The target, a radical SAM family protein from Eubacteriales (possibly just one domain of it): MYVDFDITPYCNINCSFCYAEAEESNNKGIDLLNLKEFDRIFQEFDDIGIMRVGFEGGEPFLRKDWYDIFKLADEHYFNYFINTNATLIDSAVAKKIKEINVDKICVSLDGSNSHIHDLSRGKNGTFGLIIRGIQNLVKENISLDGVITLSKYNKDDIVNILDLMKSLGINID

The starting binder, a 115-residue nanobody: QVQLQESGGGLVQPGGSLRLSCAASGSVSSPNVFGWYRQPPGKQREWVATILKTGEPFYADSVKGRFAISRDNAKNTVYLQMNDLKPEDTAVYYCNAIQGGTMSWGQGTQVTVSS

Predicted structure:
């Protein structure tokens, strides 16, 4: 049994293809779950036999307490992976990710270059931050999977994106 | 496995320039990612610059505008042009490559910036 679990509606980028409500316009007044509430939910997952959790949201690493949340998840029976845009993963964050019992980090990469990717994600400079994030994860030997969101901007770039992912050590199988 | 060999290090006065080279061997194709890291005396190894197979470069803030990374894919070689060198740039400089998910390192070349 598998669950997709969003830990925040907030994201640090504004994607042109995002189907969620405009996260930045809705970020004020939104209550986030605290660690005690997460622990109760994770205990409920254990009780009903959830074996795998995909952690998502807008951007999970935007939560300041992300480390405490995933350390808490490590105390439960389910396996988990984390979906991320990787833009917030500096060297210190990658070392902290190494300390949690995550199966894989799933990284979104929607272009083989800055031009294509940043058009899809609606923010300049994001491609360079993603490459930095991936390099930091690879340096720590963290297992990576890749995600491509198809759009009019990258429809002719898919093979190039897959080649880049493979070369960076992202699993594409 | 990619094997990497740096060259071009040396002693230079503040404000001077050096060009580092790093040749890659032991692979059928050019590495998809080259980079440069450095280890200052008594400090941890730190990232300096990265270049993709396409030639798109990325830099640490401390070197932006002074350093330029480039590559020659036909020669499987990455370069680091270092201009306006400062004493804090003194370090062992390591070439780095990623190919097929494997990260490889060179042996390092010493750069010393001293009056």
């Amino acid at each position: 049994m598998y669950v997709d679990f969003d830990i925040t509606p907030y994201c640090n980028i504004n994607c042109s293809f995002c189907y969620a409500e405009a996260e930045e316009s809705n970020n004020k007044g939104i209550d986030l779950l605290n660690l005690k509430e997460f622990d109760r939910i994770f205990q409920e997952f254990d009780d009903i036999g959830i074996m795998r959790v995909g952690f998502e949201g807008g951007e999970p690493f935007l939560r300041k307490d992300w480390y405490d949340i995933f350390k808490l998840a490590d105390e439960h029976y389910f396996n988990y992976f984390i979906n991320t845009n990787a833009t917030l993963i500096d060297s210190a964050v990658a070392k902290k990710i190494k300390e949690i019992n995550v199966d894989k980090i799933c990284v979104s990469l929607d272009g083989s270059n800055s031009h294509i990717h940043d058009l899809s994600r609606g923010k300049n400079g994001t491609f360079g931050l993603i490459i930095r994030g991936i390099q930091n994860l690879v340096k720590e030997n963290i297992s990576l999977d890749g995600v491509i969101t198809l759009s009019k901007y990258n429809k002719d770039d898919i093979v190039n994106i897959l080649d880049l992912m493979k070369s960076l050590g992202i699993n594409i199988d | 496995q990619v094997q990497l060999q740096e060259s071009g290090g040396g002693l230079v006065q503040p404000g001077g320039s050096l060009r580092l080279s790093c040749a890659a061997s032991g692979s059928v194709s050019s590495p998809n990612v080259f980079g440069w890291y450095r280890q200052p005396p008594g400090k941890q190894r730190e990232w300096v610059a990265t270049i993709l197979k396409t030639g798109e470069p990325f830099y640490a803030d401390s070197v932006k505008g002074r350093f330029a990374i480039s590559r020659d894919n036909a020669k499987n070689t990455v370069y680091l042009q270092m201009n306006d060198l400062k004493p804090e740039d003194t370090a062992v400089y390591y070439c780095n490559a990623i190919q097929g998910g494997t990260m490889s390192w060179g042996q390092g070349t010493q750069v010393t910036v001293s009056s």

The site is a largely helical face of the target. From the nanobody's CDR2 loop, Leu52, Glu56 and Phe58 gather around target Phe127, with Glu56 also hydrogen bonding to Ser114 and Thr50 to Gln135. From CDR3, Ile98 rests on target Leu168, and Met103 on Val138 and Lys139. Asn32 in CDR1 hydrogen bonds to target Ser167. Numbering runs sequentially along each chain, with no antibody scheme applied.

Every structure and binding effect here is computed, and none has been measured.

## Step 1: F58N

It would seem from the prediction that F58N lowers affinity for the target. The binder's Phe58 lies against target Phe127 and Gly128, and with Asn there, no reliable pose emerges. Glycine leaves an exposed stretch of backbone that a flat ring can cover, which a small polar amide probably does poorly. The starting design remains the running best.

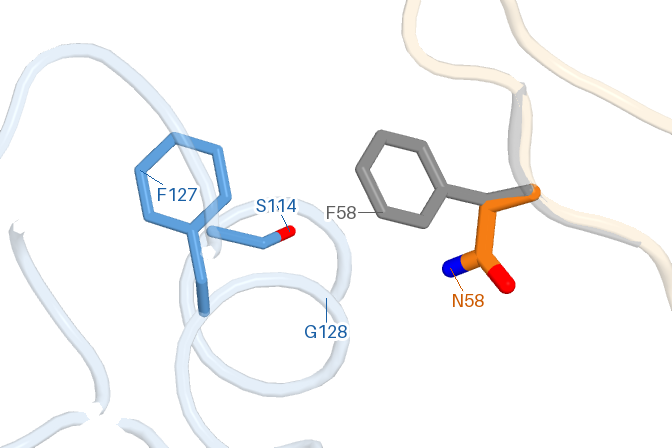
F58N laid onto the earlier pose near target Ser114, Phe127 and Gly128, with the old side chain gray, the new one orange and target residues blue. Throughout, dashed lines are the polar contacts of just the one model drawn; some don't hold up in repeat predictions, and the text doesn't count them.

## Step 2: E56D/F58N

E56D/F58N vs. the running best: predicted to be much weaker. The pair alters both the binder's Glu56, which bonds to target Ser114, and its Phe58 ring, and the complex can no longer be placed with confidence. The drop exceeds that for F58N alone, suggesting that the shorter acid adds a cost of its own. Neither mutation is kept.

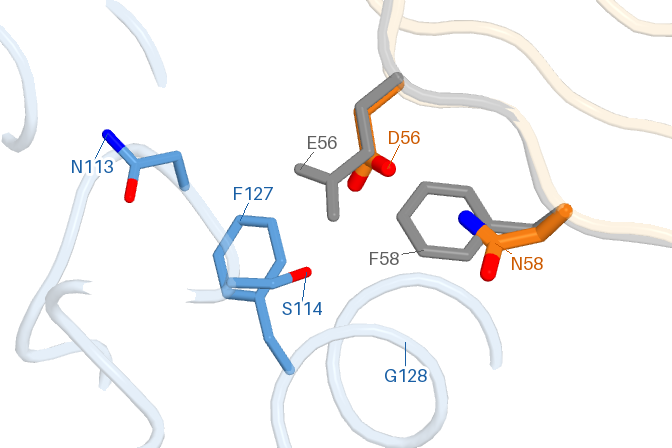
E56D/F58N laid onto the earlier pose, beside target Asn113, Ser114, Phe127 and Gly128.

## Step 3: E56D

When you put E56D into the binder by itself, predicted affinity falls. Glu56 hydrogen bonds to target Ser114, including its backbone, and leans on Phe127. Asp keeps the charge but is one methylene shorter, so reach is the likely problem, although the variant's pose is too uncertain to confirm it. Glu56 stays.

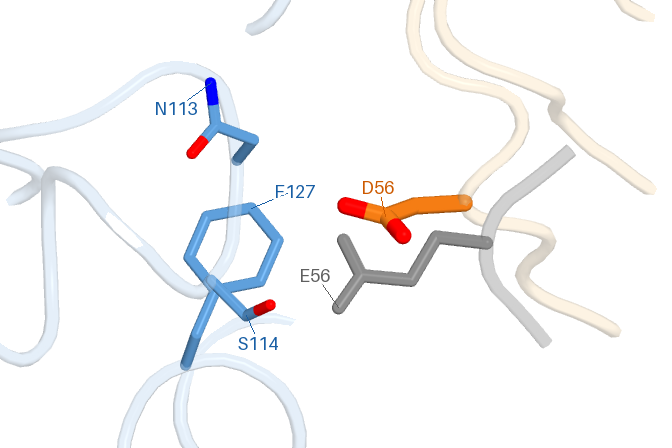
E56D with target Asn113, Ser114 and Phe127.

## Step 4: I98M/M103L

When introduced into this binder, I98M/M103L improves modelled binding. Where Ile98 packs only against target Leu168, the longer, unbranched Met98 also reaches Gln135 and Val138. Leu103 keeps the contacts that Met103 made with Val138 and Lys139.

The rest of the interface adjusts too. In the binder's framework, Tyr37 gains a hydrogen bond to target Gln135, and Trp47 settles on Gly128 and Leu129. Meanwhile the binder's Thr50 lets go of Gln135, and its Leu52 eases off Phe127. Better filling of the hydrophobic patch between target helices is a plausible explanation, but neither mutation can be credited alone. This variant becomes the running best.

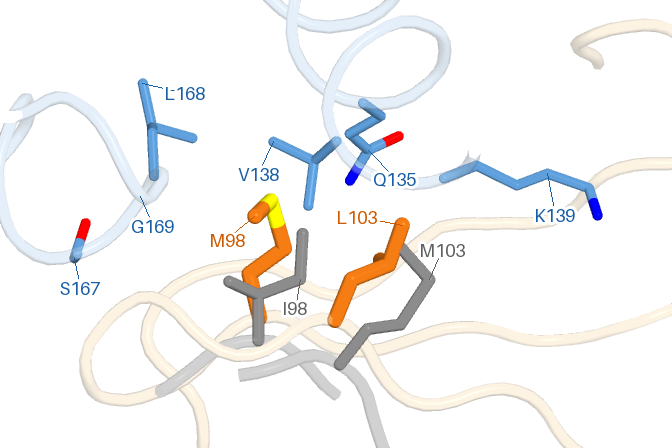
I98M/M103L among target Gln135, Val138, Lys139 and Leu168.

## Step 5: G101Y

The G101Y variant's affinity is estimated to be far lower than that of the running best. The binder's Gly101 forms backbone-to-backbone hydrogen bonds with target Lys166 and Ser167, at the end of a helix. With Tyr, no dependable pose is found. Such a close approach may need glycine's small size or its freedom to adopt unusual backbone angles, so Gly101 is retained.

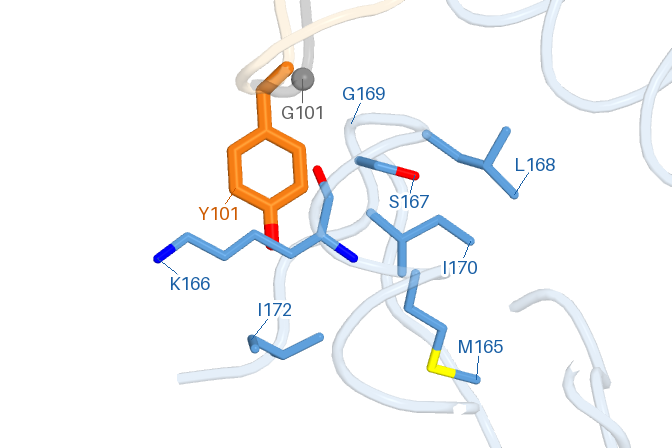
G101Y laid onto the earlier pose, next to target Lys166, Ser167, Leu168 and Gly169.

## Step 6: L52Y

L52Y would seem to leave predicted affinity much lower. In the running best, Leu52 only grazes target Ser112 and Phe127, and the Tyr variant has no well-defined placement. A light contact need not mean spare room, and the larger ring may crowd this corner, but the contacts alone don't explain so large a loss. Leu52 stays.

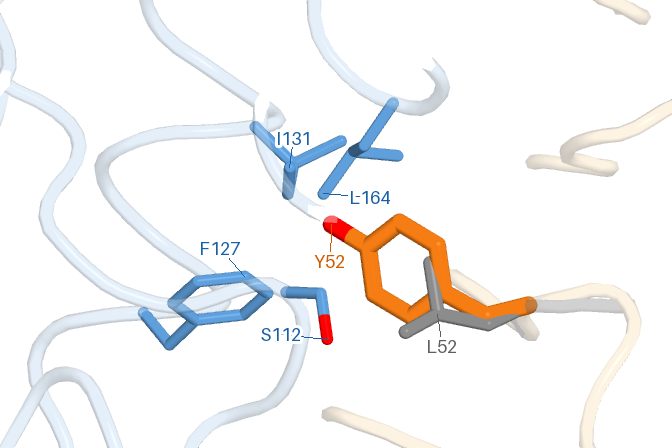
L52Y laid onto the earlier pose, with target Ser112, Phe127, Ile131 and Leu164.

## Step 7: G101R/L103F

G101R/L103F vs. the running best: far weaker, by computation. Arg replaces the glycine whose backbone meets target Lys166 and Ser167, while Phe adds bulk where Leu103 fits against Val138 and Lys139. The resulting pose is uncertain. Losing the glycine could be enough, judging by step 5, so we learn little about Phe103 itself. Both are dropped.

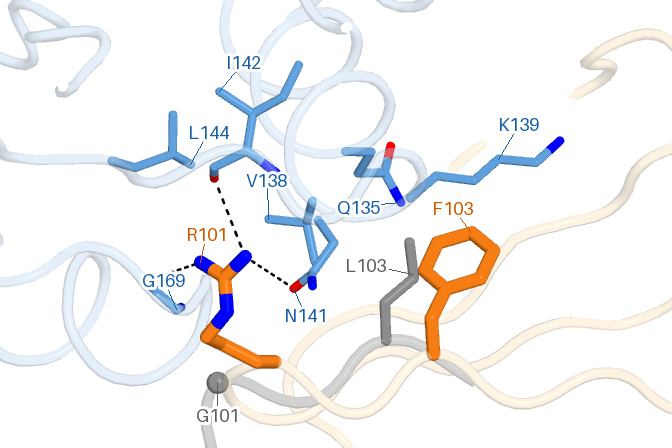
G101R/L103F near target Gln135, Val138, Lys139 and Gly169.

## Step 8: L103R

Put L103R into the binder, and computed affinity falls sharply. Leu103 offers a nonpolar surface to target Val138 and Lys139, as Met did before it. Arg would bring a positive charge up to a valine and a like-charged lysine, which may be why the model finds no convincing way to dock it. Leu103 is kept.

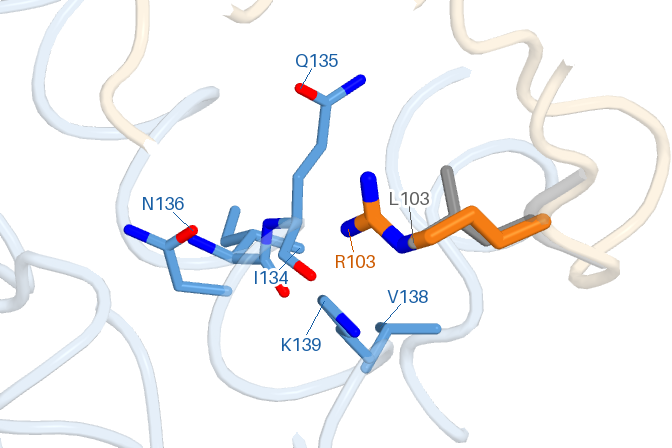
L103R laid onto the earlier pose, facing target Gln135, Val138 and Lys139.

## Step 9: N96D/G101F

Introduced together, N96D/G101F severely impairs predicted binding. The binder's Asn96, which just brushes target Gln135, becomes charged, and Gly101 again takes on a large side chain where it meets Lys166 and Ser167. No trustworthy pose results. This fits a need for glycine at 101, though Asp96 may share the blame. The running best is unchanged.

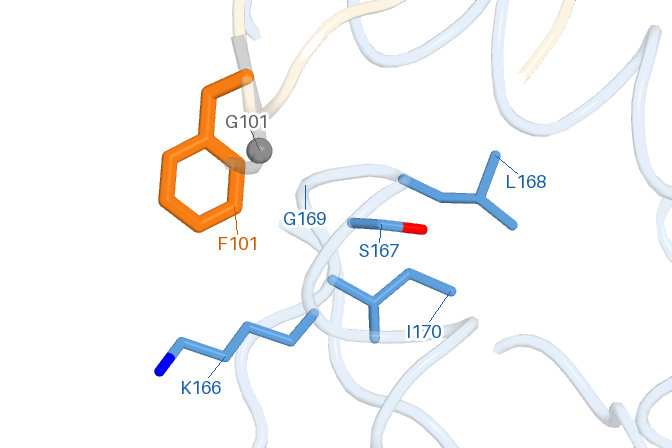
G101F beside target Lys166, Ser167, Leu168 and Gly169.

## Step 10: E56H/N96Y

The E56H/N96Y variant's affinity is estimated to be far below that of the running best. His removes the carboxylate that binder Glu56 presents to target Ser114, and Tyr puts a large ring where Asn96 lightly meets Gln135. With both changed and the pose unresolved, their effects can't be separated. Neither goes forward.

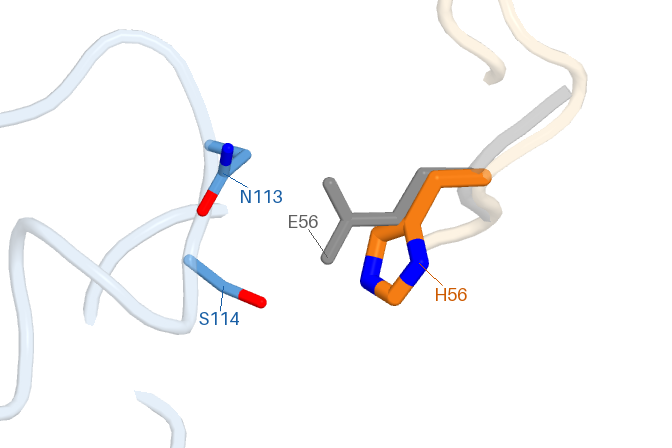
E56H laid onto the earlier pose, near target Asn113 and Ser114.

## Step 11: F58V

It would seem that F58V leaves modelled affinity far lower. In the running best, Phe58 spans target Ser114, Phe127 and Gly128, whereas the Val variant fails to settle into a clear pose. Val is hydrophobic but short and branched. Together with the Asn result, this suggests that the ring's breadth matters and that being nonpolar is not enough. Phe58 stays.

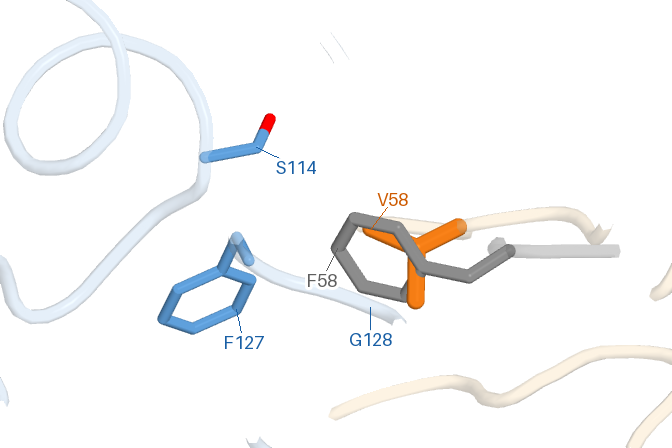
F58V with target Ser114, Phe127 and Gly128.

## Step 12: N96L

N96L vs. the running best: predicted to be weaker. The binder docks differently, with Leu96 against target Ser167, whereas Asn96 sits at the edge of Gln135. Leu is similar in size to Asn but has no hydrogen-bonding side chain, so the amide may help maintain the original arrangement. The new contact comes with no net benefit, and Asn96 is kept.

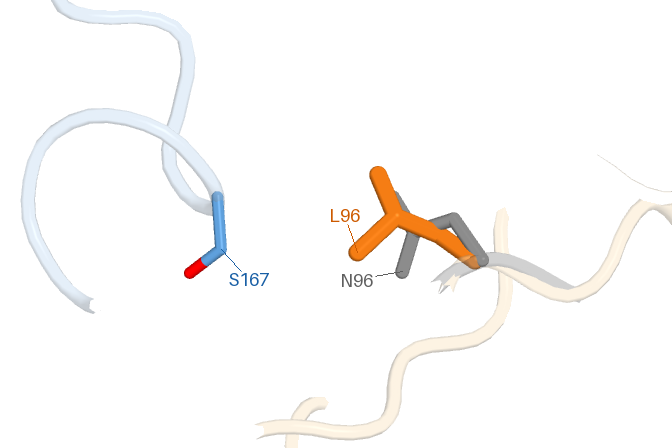
N96L near target Ser167, with the old binder laid onto the new pose.

## Step 13: F58P

When you put F58P into the binder, expected affinity drops steeply. The aromatic cover over target Ser114, Phe127 and Gly128 is removed, and the binder's position becomes unclear. Proline may also distort the backbone, but the simplest reading of Asn, Val and Pro together is that none replaces the flat face of Phe. The mutation is discarded.

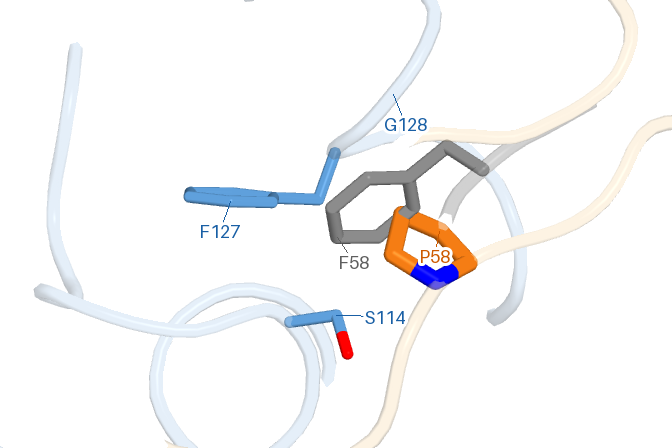
F58P with target Ser114, Phe127 and Gly128.

## Step 14: N96S

In this binder, N96S impairs predicted binding. The pose changes again, and Ser96 makes no lasting contact with the target. Since both nonpolar Leu and small, polar Ser do worse, Asn's particular length and amide group seem to matter more than its faint contact with target Gln135 suggests. Asn96 remains.

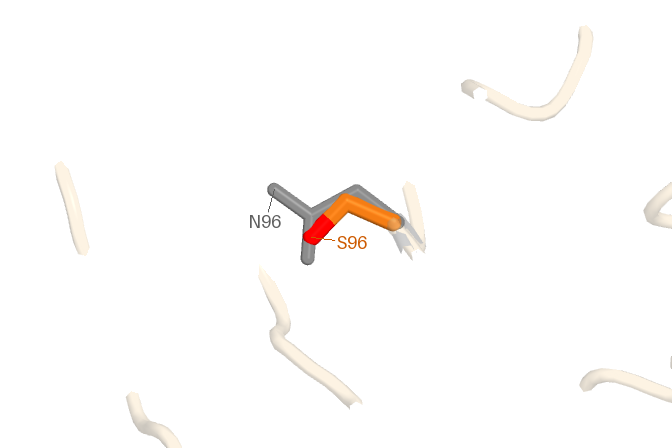
N96S, with the old binder laid onto the new pose and no target residue close enough to draw.

## Step 15: F34L

The F34L variant's affinity is estimated to be higher than that of the running best. Neither Phe nor Leu at this CDR1 position consistently touches the target, so direct contacts don't explain the gain. Elsewhere, the binder's framework Arg45 picks up a backbone hydrogen bond to target Ser91. A smaller side chain may alter the nanobody's internal packing and, with it, how the framework meets the target. F34L is carried into the running best.

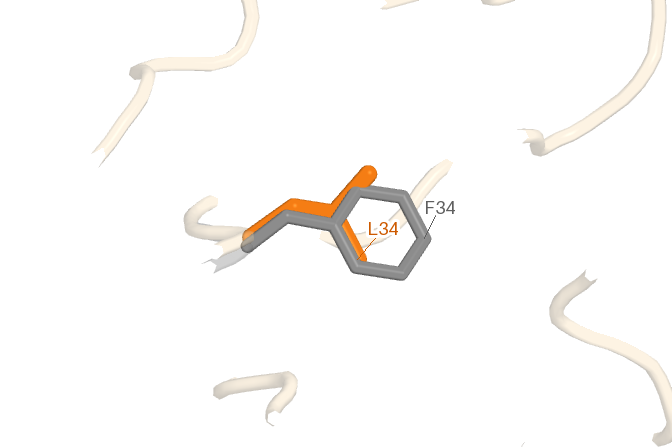
F34L, with no target residue close enough to draw.

## Step 16: E56D

On this updated background, E56D would seem to leave predicted affinity lower. This time there is a pose to inspect: Glu56 hydrogen bonds to target Ser114, backbone included, while Asp56 loses those bonds and only skims Asn113. That supports the inference from step 3 that the acid needs its full length. Glu56 is retained.

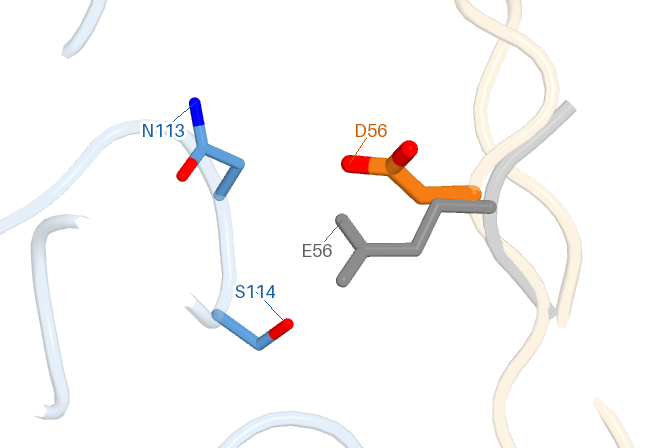
E56D beside target Asn113 and Ser114.

## Step 17: V33L/N96S

V33L/N96S vs. the running best: weaker in the model. Binder Val33 makes only glancing contact with target Ile131, Gln135, Leu164 and Leu168, and Leu33 packs more firmly on Gln135 and Leu168. However, Asn96 hydrogen bonds to Gln135 in the current running best, and Ser96 gives that up.

Other contacts are traded. The binder gains hydrogen bonds from Gln44 to target Lys95, Thr50 to Gln135, and Gly100 to Ser167 through their backbones. It loses those from Tyr37 to target Asn136 and Arg45 to Ser91, along with Trp47's packing on Gly128. Given step 14, Ser96 is a likely liability, while Leu33's own effect is unknown. Neither is kept.

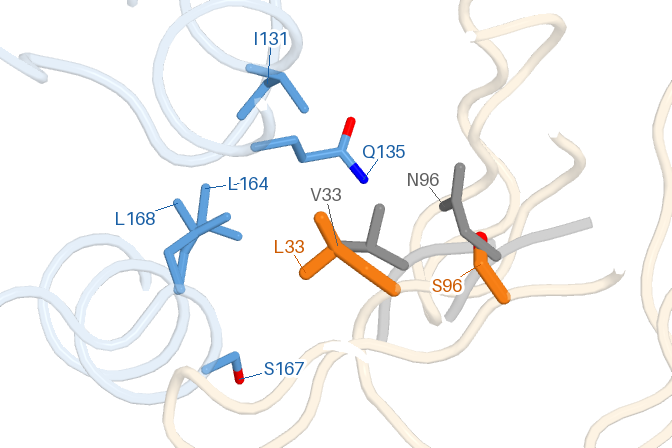
V33L/N96S with target Ile131, Gln135, Leu164, Ser167 and Leu168.

## Step 18: N32Y

When you put N32Y into the binder, predicted affinity rises. Asn32 packs against target Ser167 alone, while Tyr32 extends along the same helix to Asp163 and Leu164 as well. The ring probably helps by covering more of this surface, and its hydroxyl suits a partly polar setting. N32Y joins the running best.

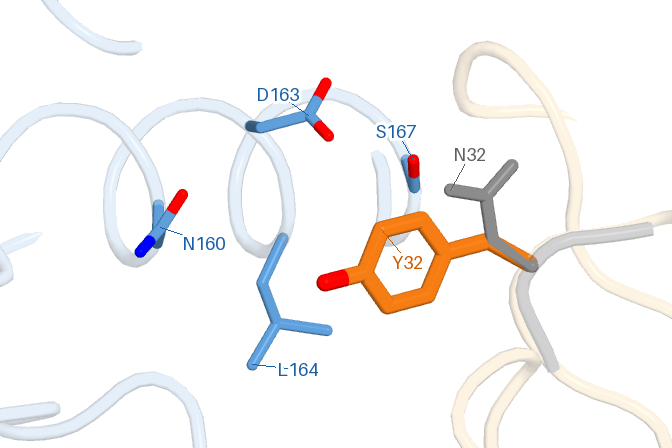
N32Y against target Asn160, Asp163, Leu164 and Ser167.

## What this target wants

The best design overall carries N32Y/F34L/I98M/M103L. It is predicted to bind far better than the starting nanobody, with a confidently modelled interface.

Its sequence: QVQLQESGGGLVQPGGSLRLSCAASGSVSSPYVLGWYRQPPGKQREWVATILKTGEPFYADSVKGRFAISRDNAKNTVYLQMNDLKPEDTAVYYCNAMQGGTLSWGQGTQVTVSS

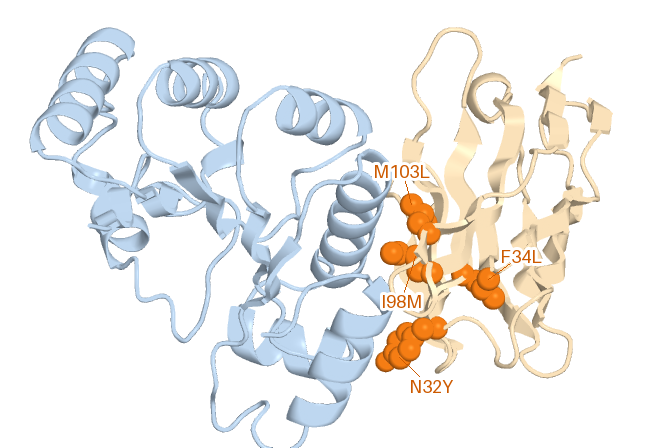
The whole final complex, with the target pale blue, the binder pale orange and the side chains that differ from the start as orange spheres.

The predictions favor aromatic rings on two helical surfaces: binder Phe58 over target Phe127 and Gly128, and Tyr32 along Asp163, Leu164 and Ser167. In CDR3 they favor medium-sized nonpolar side chains, with Met98 reaching target Gln135, Val138 and Leu168, and Leu103 against Val138 and Lys139, though these two were only introduced as a pair.

The favored polar contacts appear to depend on exact geometry. Binder position 56 wants the reach of Glu to meet target Ser114, position 96 does best with Asn near Gln135, and position 101 wants Gly for backbone pairing with Lys166 and Ser167.

The binder's framework also carries part of the modelled interface. Tyr37 hydrogen bonds to target Asn136, and Arg45 makes a backbone hydrogen bond to Ser91. Gln44 rests on target Ala92 and Lys95, Trp47 on Gly128, Leu129 and Arg132, and Trp105 on Lys139. None of these was mutated, so their side-chain preferences are untested. Away from the contact surface, Leu is favored over Phe at binder position 34.

In the binder, the predictions argue against shortening Glu56, removing the ring at 58, swapping Asn96 for Leu or Ser, enlarging Leu52 to Tyr, putting a bulky side chain at 101, or placing Arg at 103 beside the target's Lys139.